Designing a minibinder against an iron-binding CDGSH zinc finger protein

This site on an iron-binding CDGSH zinc finger protein from Gammaproteobacteria posed a problem of mixed chemistry. Acidic and basic side chains lay close together among aromatic rings and exposed strand backbone, so a binder charge that suited one neighbor could repel the next. All structures and outcomes here were computed rather than measured, with each effect judged from a modelled interface.

Target sequence: MSQPNILTIRPDGPLQFEGDLTLQDADGNVLLQGNEAWLCRCGRSRDKPYCDGAHKHCGFTDPAVFEDTRGESLQSDSGHLTLIVKQNAMLLVKGPLTLVSRDGQSGSTRNRTALCRCGESKNKPFCDASHNACGFRG

Starting binder sequence: DRNRRAKRLLKQLIRLLIEENAEEMAREVMKIIKMLPRMRDDLEEESIRALHRVLRRLQKIIDPNSPAFKRADRIINRTIRILLQ

Predicted starting complex, target first:
Amino acid sequence: MSQPNILTIRPDGPLQFEGDLTLQDADGNVLLQGNEAWLCRCGRSRDKPYCDGAHKHCGFTDPAVFEDTRGESLQSDSGHLTLIVKQNAMLLVKGPLTLVSRDGQSGSTRNRTALCRCGESKNKPFCDASHNACGFRG
Amino acid sequence: DRNRRAKRLLKQLIRLLIEENAEEMAREVMKIIKMLPRMRDDLEEESIRALHRVLRRLQKIIDPNSPAFKRADRIINRTIRILLQ
């Protein structure tokens, strides 16, 4: 039985993806292929797009409480998830994804979404284009 | 004890890396084990970066769909989860 793709949004911390994953850059180069990825959303990792623990010491806060007004029914219960790192911008996610907060109190499903990497979105974990205003590099 | 759990996982990773003839990567992982008792903010970040580096390097020398790679992937990510607690 196939496993779903799960994004756990950790309070004050990174994006934890679990599933059938390919991480790539905007040019299509594969950066990592596997079943789990811990990706920076605080904007401060020195190993972007990967989390390196910088969120613990850079002042990043987010309780990971969210409501997704753009949530949608999954087109498939499982499938491959493609994670595309947009240079100096968001993380684009293509494929069936279940998003949950670590405590399980917030949740959504999406077949495509854009996630904040810069730490400044007013609609975390989702991108709201704050990376442009804050001059995010990564 | 989180240090004990991390050490157990890192020892498994070392055995795997030796089996795959990746001795230099195994030595990198041994350094992380030695740092566990004195882990502090900068050493923790360095260790997480080193683990990601090992995973990326290993992906270039063995098939990402192989059982060996899938086991290394699981071990590395579980260790990172422990370090981030």
């Amino acid at each position: 039985m196939s496993q779903p793709n799960i994004l756990t949004i950790r309070p004050d911390g990174p994006l934890q993806f679990e599933g059938d994953l390919t991480l790539q850059d905007a040019d299509g180069n594969v950066l990592l292929q596997g079943n789990e990825a811990w990706l920076c959303r605080c904007g401060r990792s020195r190993d972007k797009p990967y989390c390196d623990g910088a969120h613990k010491h850079c002042g990043f806060t987010d309780p990971a409480v969210f409501e997704d007004t753009r949530g949608e029914s999954l087109q498939s219960d499982s499938g491959h998830l493609t994670l595309i790192v947009k240079q100096n911008a968001m993380l684009l996610v293509k494929g069936p994804l279940t998003l949950v907060s670590r405590d399980g109190q917030s949740g959504s499903t999406r077949n495509r979404t854009a996630l904040c990497r810069c730490g400044e979105s007013k609609n975390k974990p989702f991108c709201d284009a704050s990376h442009n205003a804050c001059g995010f590099r990564g | 004890d989180r240090n004990r759990r991390a050490k157990r996982l890192l020892k498994q990773l070392i055995r795997l890396l030796i089996e795959e003839n990746a001795e230099e990567m195994a030595r990198e992982v041994m350094k992380i084990i030695k740092m566990l008792p004195r882990m502090r903010d900068d050493l923790e970040e360095e260790s997480i970066r080193a683990l990601h580096r090992v995973l990326r390097r290993l992906q270039k020398i063995i098939d990402p769909n192989s059982p060996a790679f899938k086991r290394a992937d699981r071990i590395i990510n579980r260790t990172i989860r422990i370090l981030l607690q």

The binder met the target mainly through two helices. Helix 3 ran along the target loop carrying Asp47, Tyr50 and Asp52, while helix 4 lay against the target's Asn35, Glu36 and Trp38. The starting design served as the first baseline.

Round 1 put aspartate in place of Glu44 in helix 3 and asparagine in place of Arg81 in helix 4. Predicted binding was reduced. The shorter acid lost the salt bridge to target Lys56. Asn81 stayed against target Trp38 and hydrogen-bonded to target Arg10, but gave up the arginine's salt bridges to target Glu18 and Glu36. This round could not apportion the cost between the changes.

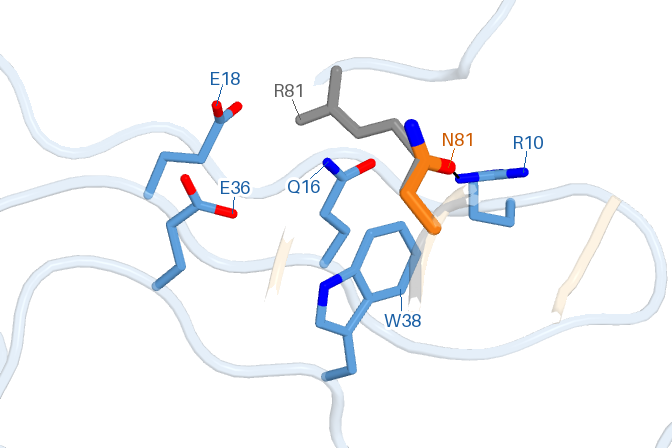
Asparagine in place of Arg81 near target Arg10, Glu18, Glu36 and Trp38, with the old side chain gray, the new one orange and target residues blue. Throughout, dashed lines are the polar contacts of just the one model drawn; the description keeps to bonds found in a majority of the models.

Round 2 tried glutamine in place of Arg49 and methionine in place of Leu55, both in helix 3, and the variant was predicted to bind more weakly. Methionine kept the leucine's contact with target Leu32. Glutamine offered target Asp52 a neutral hydrogen bond where there had been a salt bridge, and no longer touched target Arg46. The lost charge pair was a plausible cause, though it was not tested alone.

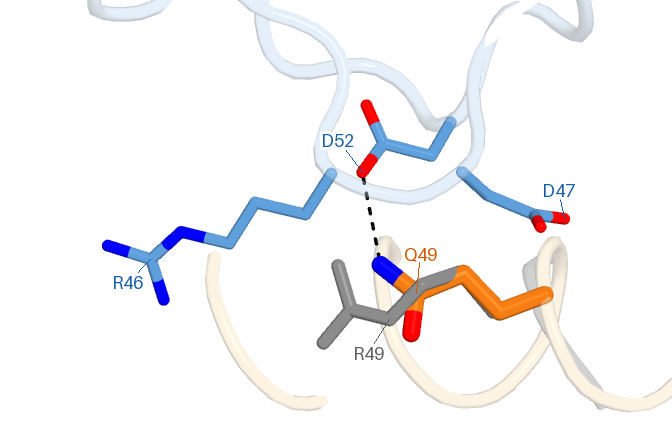
Glutamine in place of Arg49, beside target Arg46, Asp47 and Asp52.

In round 3, lysine in place of Glu45 and tryptophan in place of Arg49 were computed to be strongly unfavorable. Glu45, also in helix 3, had paired with target Arg46 and rested against target Asp52 and Gly53; lysine kept only the Asp52 contact. Tryptophan covered the same loop residues as the arginine and hydrogen-bonded to target Asp52, but could not form a salt bridge. Both positions had thus lost a charge pair.

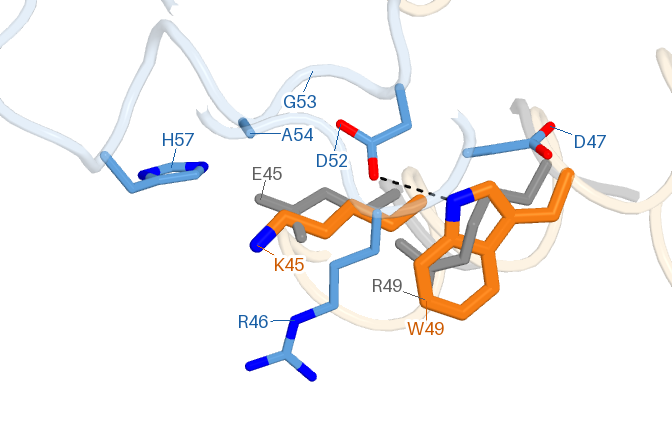
Tryptophan in place of Arg49 and lysine in place of Glu45, with target Arg46, Asp47, Asp52 and Gly53.

Round 4 introduced glutamate in place of Arg81, and predicted binding was essentially unchanged. Contact with target Trp38 survived, while the salt bridges to target Glu18 and Glu36 disappeared, as did hydrogen bonds made by binder Asn77, Leu83 and Leu84. The contacts did not explain this tolerance, which suggested that those bridges contributed little overall. The baseline kept arginine.

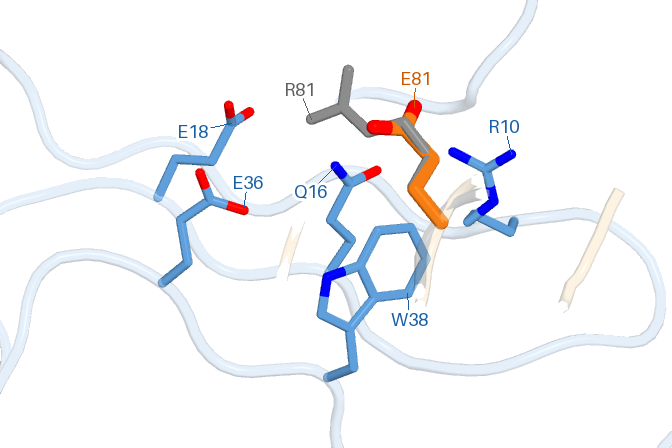
Glutamate in place of Arg81, among target Arg10, Glu18, Glu36 and Trp38.

With glutamate in place of Asp73 in helix 4, round 5 improved predicted binding. The aspartate had hydrogen-bonded to the backbone of target Asn35. Longer by a methylene group, glutamate reached the backbone of target Glu36 as well and lay against target Gly34 and Asn35. Binder Lys70 gained a hydrogen bond to target Asn35, although binder Asn77, Ile80 and Leu83 lost interactions. The extra reach probably placed the carboxylate better to accept hydrogen bonds from backbone amides. This design became the baseline.

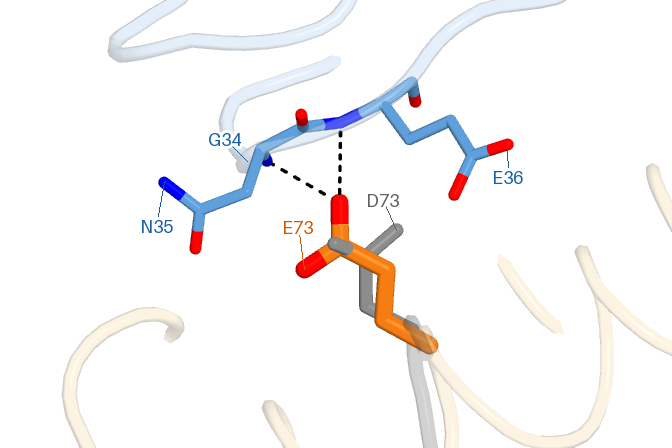
Glutamate in place of Asp73, against target Gly34, Asn35 and Glu36.

Round 6 combined phenylalanine in place of Arg56 in helix 3 with lysine in place of Glu73. Predicted binding was greatly reduced. The binder could not be placed reliably on the target, so its new contacts were unknown. The changes removed both the charge that paired with target Asp47 and the carboxylate that held the target backbone, and either loss could have mattered.

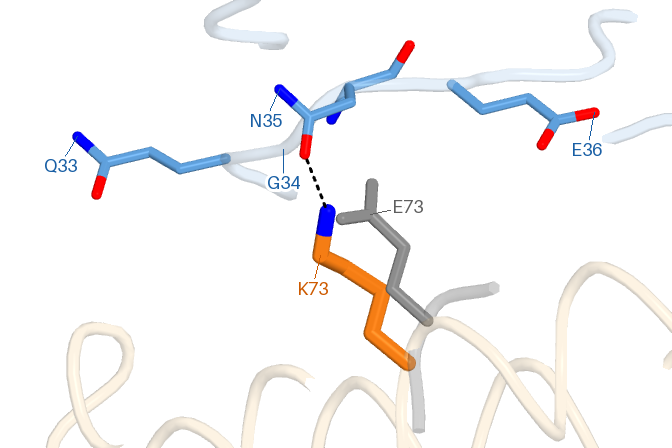
Lysine in place of Glu73, with target Gln33, Gly34, Asn35 and Glu36.

The round 7 variant, with leucine in place of Ile48 and tryptophan in place of Arg56, was predicted to bind more weakly. Leucine sat in helix 3 against target Asp52, as isoleucine had. Tryptophan lost the arginine's salt bridge to target Asp47 and its contact with target Tyr50, and only grazed target Leu31. Position 56 looked the likelier source of the loss, without being isolated.

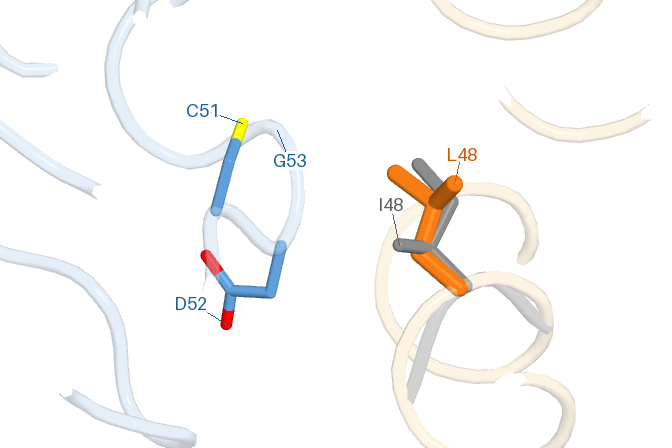
Leucine in place of Ile48, next to target Cys51, Asp52 and Gly53.

Round 8 put tyrosine in place of Leu84 at the end of helix 4, a change computed to be highly unfavorable. Leucine had nestled against target Trp38 and Cys51. Tyrosine kept these neighbors, added target Gly53 and His55, and hydrogen-bonded to the target Cys51 backbone, while binder Lys70 lost its bond to target Asn35. The contacts did not account for so large a drop; the bigger, more polar ring may have fitted poorly.

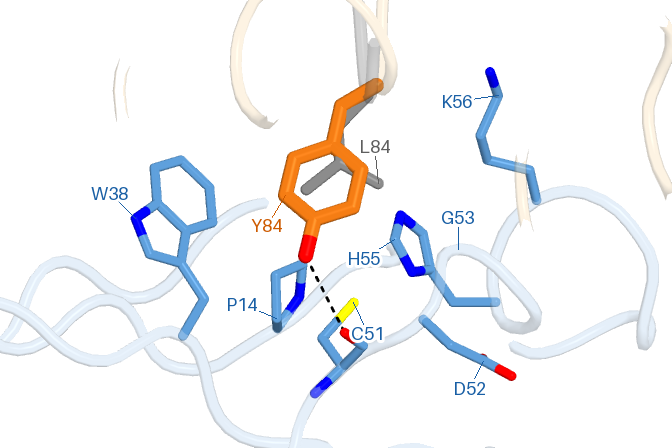
Tyrosine in place of Leu84, with target Trp38, Cys51, Gly53, His55 and Lys56.

In round 9, glutamate in place of Asp41 in helix 3 and leucine in place of Lys70 in helix 4 left predicted binding about the same. The longer acid preserved the hydrogen bond and packing with target His57. Leucine could not hydrogen-bond to target Asn35 and scarcely reached it, so the lysine's bond appeared dispensable. Neither change was kept.

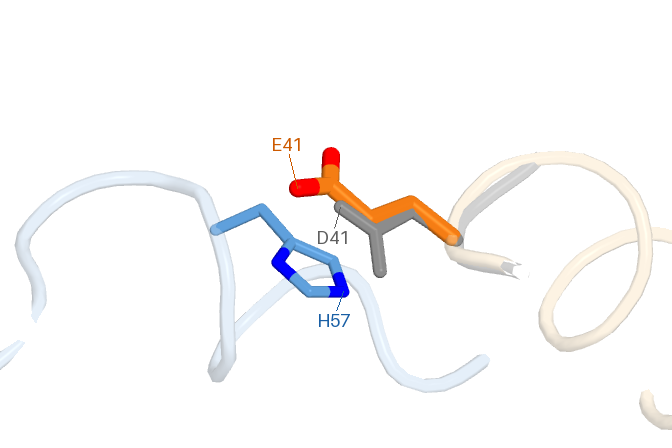
Glutamate in place of Asp41, beside target His57.

Round 10 tested histidine in place of Asn65, in the loop between helices 3 and 4. Predicted binding was effectively unchanged. A glancing contact with target Gln33 became a hydrogen bond, perhaps worth little more than the bonds to water that it replaced. The baseline retained asparagine.

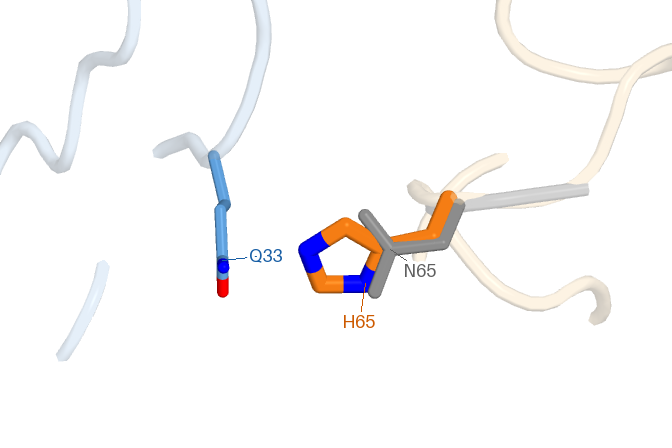
Histidine in place of Asn65, near target Gln33.

Arginine in place of Glu73, in round 11, sharply reduced predicted binding. It touched target Gly34 and bonded to the backbone of target Gln33, but the glutamate's bonds to the backbone of target Asn35 and Glu36 were gone. Arginine donates hydrogen bonds, and this position seemed to need an acceptor.

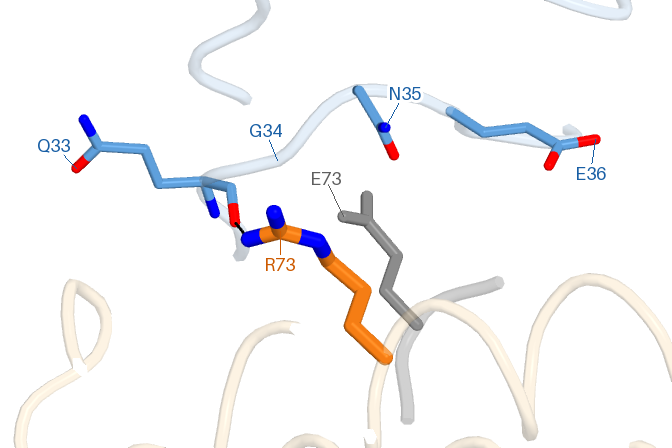
Arginine in place of Glu73, along target Gln33 through Glu36.

Round 12 put tryptophan in place of Glu73, and the design was predicted to bind far more weakly. The ring spread across target Leu32, Gln33, Gly34 and Glu36 and still made a hydrogen bond to the Glu36 backbone, but the bond to target Asn35 was lost. Broader coverage apparently could not substitute for a well-placed carboxylate.

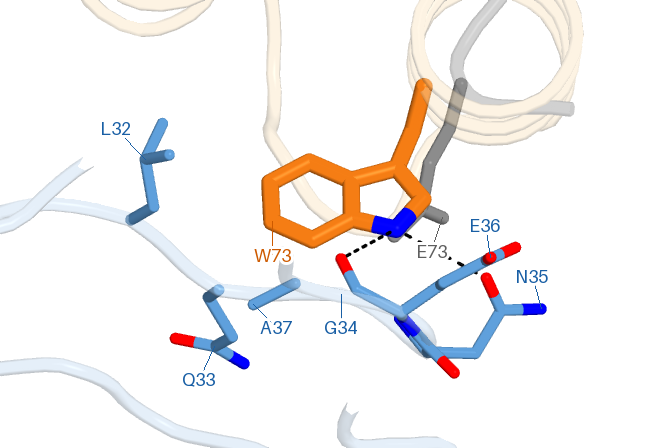
Tryptophan in place of Glu73, along target Leu32 through Ala37.

Round 13 paired proline in place of Arg56 with tryptophan in place of the C-terminal Gln85. The combination was computed to be strongly unfavorable. Proline lost the contacts with target Asp47 and Tyr50, although binder Arg53 took over the salt bridge. Binder Leu55 and Gln59 came away from target Leu32, consistent with proline distorting helix 3. Trp85 exchanged a backbone hydrogen bond to target Lys56 for contact with target Arg10 and Arg102, and its share of the effect was unknown.

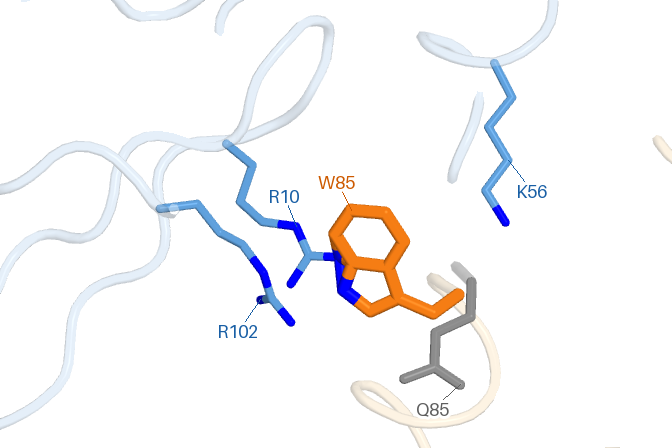
Tryptophan in place of Gln85, with target Arg10, Lys56 and Arg102.

In round 14, glutamine in place of Arg56 reduced predicted binding. It hydrogen-bonded to target Tyr50, against which the arginine had lain, but left target Asp47 without that salt bridge. Binder Gln59 also lost its bond to the target Leu31 backbone. This single change isolated the arginine's value, which probably came from its length and positive charge together.

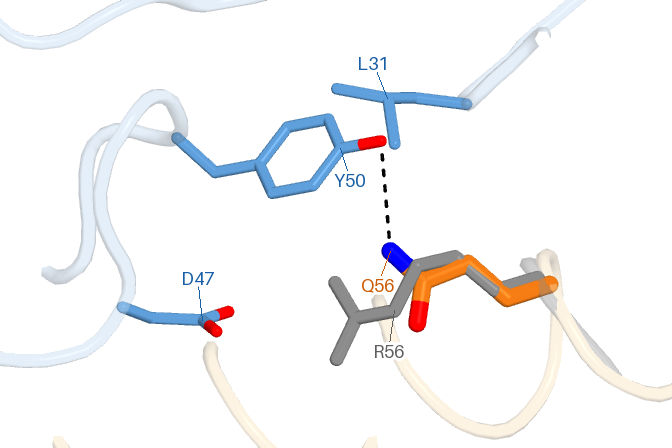
Glutamine in place of Arg56, with target Leu31, Asp47 and Tyr50.

The design in round 15 carried isoleucine in place of Glu45 and was predicted to bind much more weakly. In this baseline, Glu45 no longer paired with target Arg46, and lay against target Gly53 and the like-charged Asp52. Isoleucine removed the apparent repulsion but lost the Gly53 contact. That hardly explained the size of the effect, though a branched, nonpolar side chain may have suited this polar loop badly.

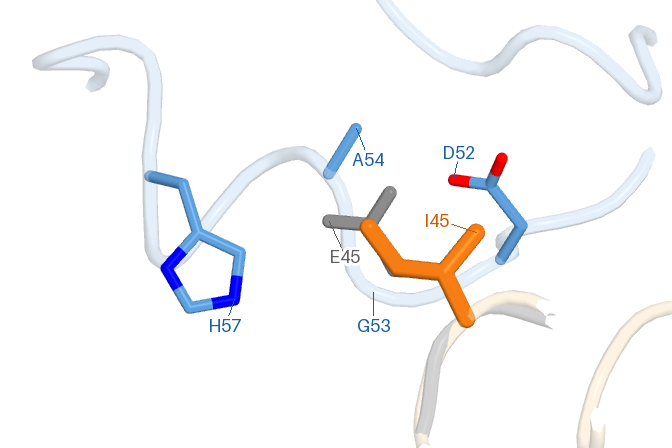
Isoleucine in place of Glu45, near target Asp52, Gly53, Ala54 and His57.

Round 16 brought glutamate in place of Arg49 and glycine in place of Pro64, in the loop after helix 3. Predicted binding was greatly reduced, and no dependable bound arrangement emerged. An acid facing target Asp47 and Asp52 would be expected to repel them where arginine had been attracted. Pro64 had only brushed target Gln33, but glycine might also have loosened the binder's loop.

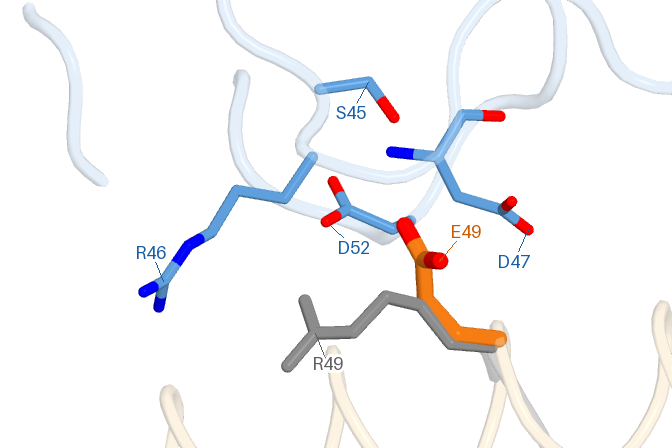
Glutamate in place of Arg49, overlaid on the earlier design's pose, with target Ser45, Arg46, Asp47 and Asp52.

In round 17, aspartate in place of Gln59 in helix 3 and threonine in place of Pro64 were computed to be very unfavorable. Glutamine had rested on target Leu32 and hydrogen-bonded to the backbone on either side, at Leu31 and Gln33. The shorter aspartate hardly reached this strand. Threonine, like proline, only skimmed target Gln33, so the contacts pointed toward position 59 without proving it responsible.

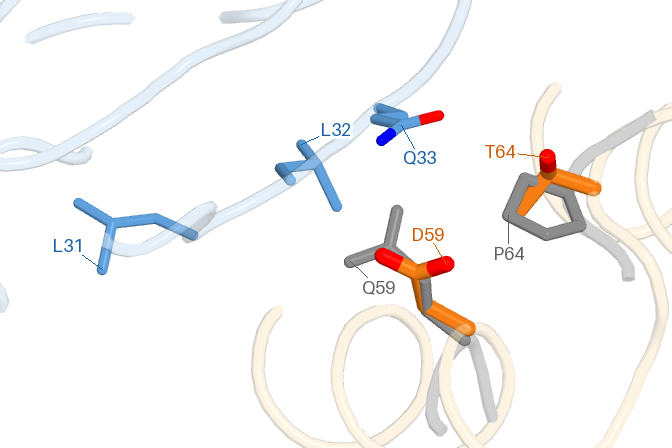
Aspartate in place of Gln59 and threonine in place of Pro64, with target Leu31, Leu32 and Gln33.

Round 18 put valine in place of Pro64 and glutamate in place of Arg81, and the variant was predicted to bind more tightly. Valine settled against target Gln33, which proline had only grazed. In this baseline, Arg81 lacked its original salt bridges and sat near the like-charged target Arg10; glutamate removed that pairing and stayed against target Trp38. Binder Asn77 gained contact with the same ring, and binder Arg78 formed a salt bridge with target Glu36. Better loop packing and charge relief may both have helped, but Glu81 alone had been neutral in the starting design, and neither change could be credited separately. Both were carried forward.

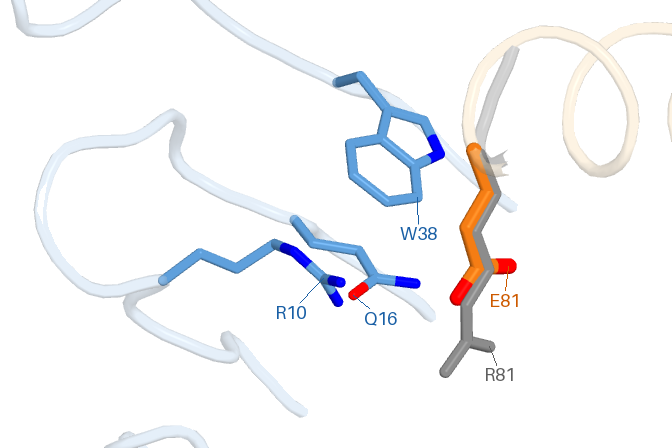
Glutamate in place of Arg81, with target Arg10, Gln16 and Trp38.

The round 18 design was the best overall. It differed from the start by Val64, Glu73 and Glu81, had a confidently modelled interface, and was predicted to bind more tightly than the starting binder.

Final binder sequence: DRNRRAKRLLKQLIRLLIEENAEEMAREVMKIIKMLPRMRDDLEEESIRALHRVLRRLQKIIDVNSPAFKRAERIINRTIEILLQ

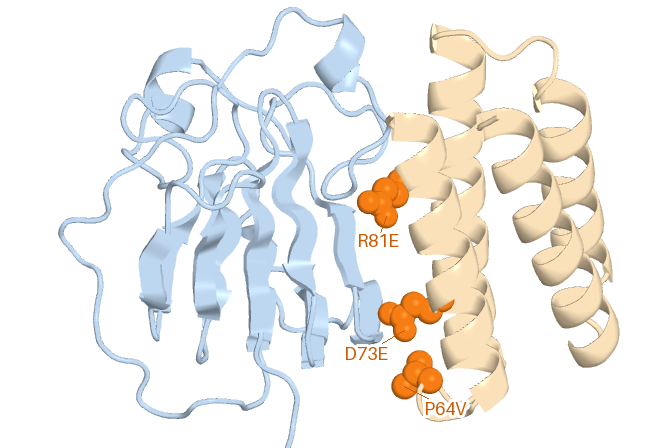
The whole final complex, with the target pale blue, the binder pale orange and the side chains that differ from the start as orange spheres.

The predictions favored polar side chains with the reach and charge to meet particular target groups. Single changes gave the clearest evidence: binder Glu73 along the backbone of target Asn35 and Glu36, binder Arg56 at target Asp47 and Tyr50, binder Glu45 over target Asp52 and Gly53, and the nonpolar binder Leu84 against target Trp38 and Cys51. Paired changes gave less direct support to binder Arg49 facing target Asp52, binder Gln59 spanning the backbone around target Leu32, and the combination of a small hydrophobic residue at binder position 64 with an acid at 81. Binder positions 41, 65 and 70 tolerated the replacements tried.

On the binder, the predictions disfavored a base or bulky ring at 73, isoleucine at 45, tyrosine at 84, and every variant that gave up Arg49 or Arg56. Touching more of the target was not enough, since the aromatic rings at 73 and 84 both widened contact while greatly reducing predicted binding.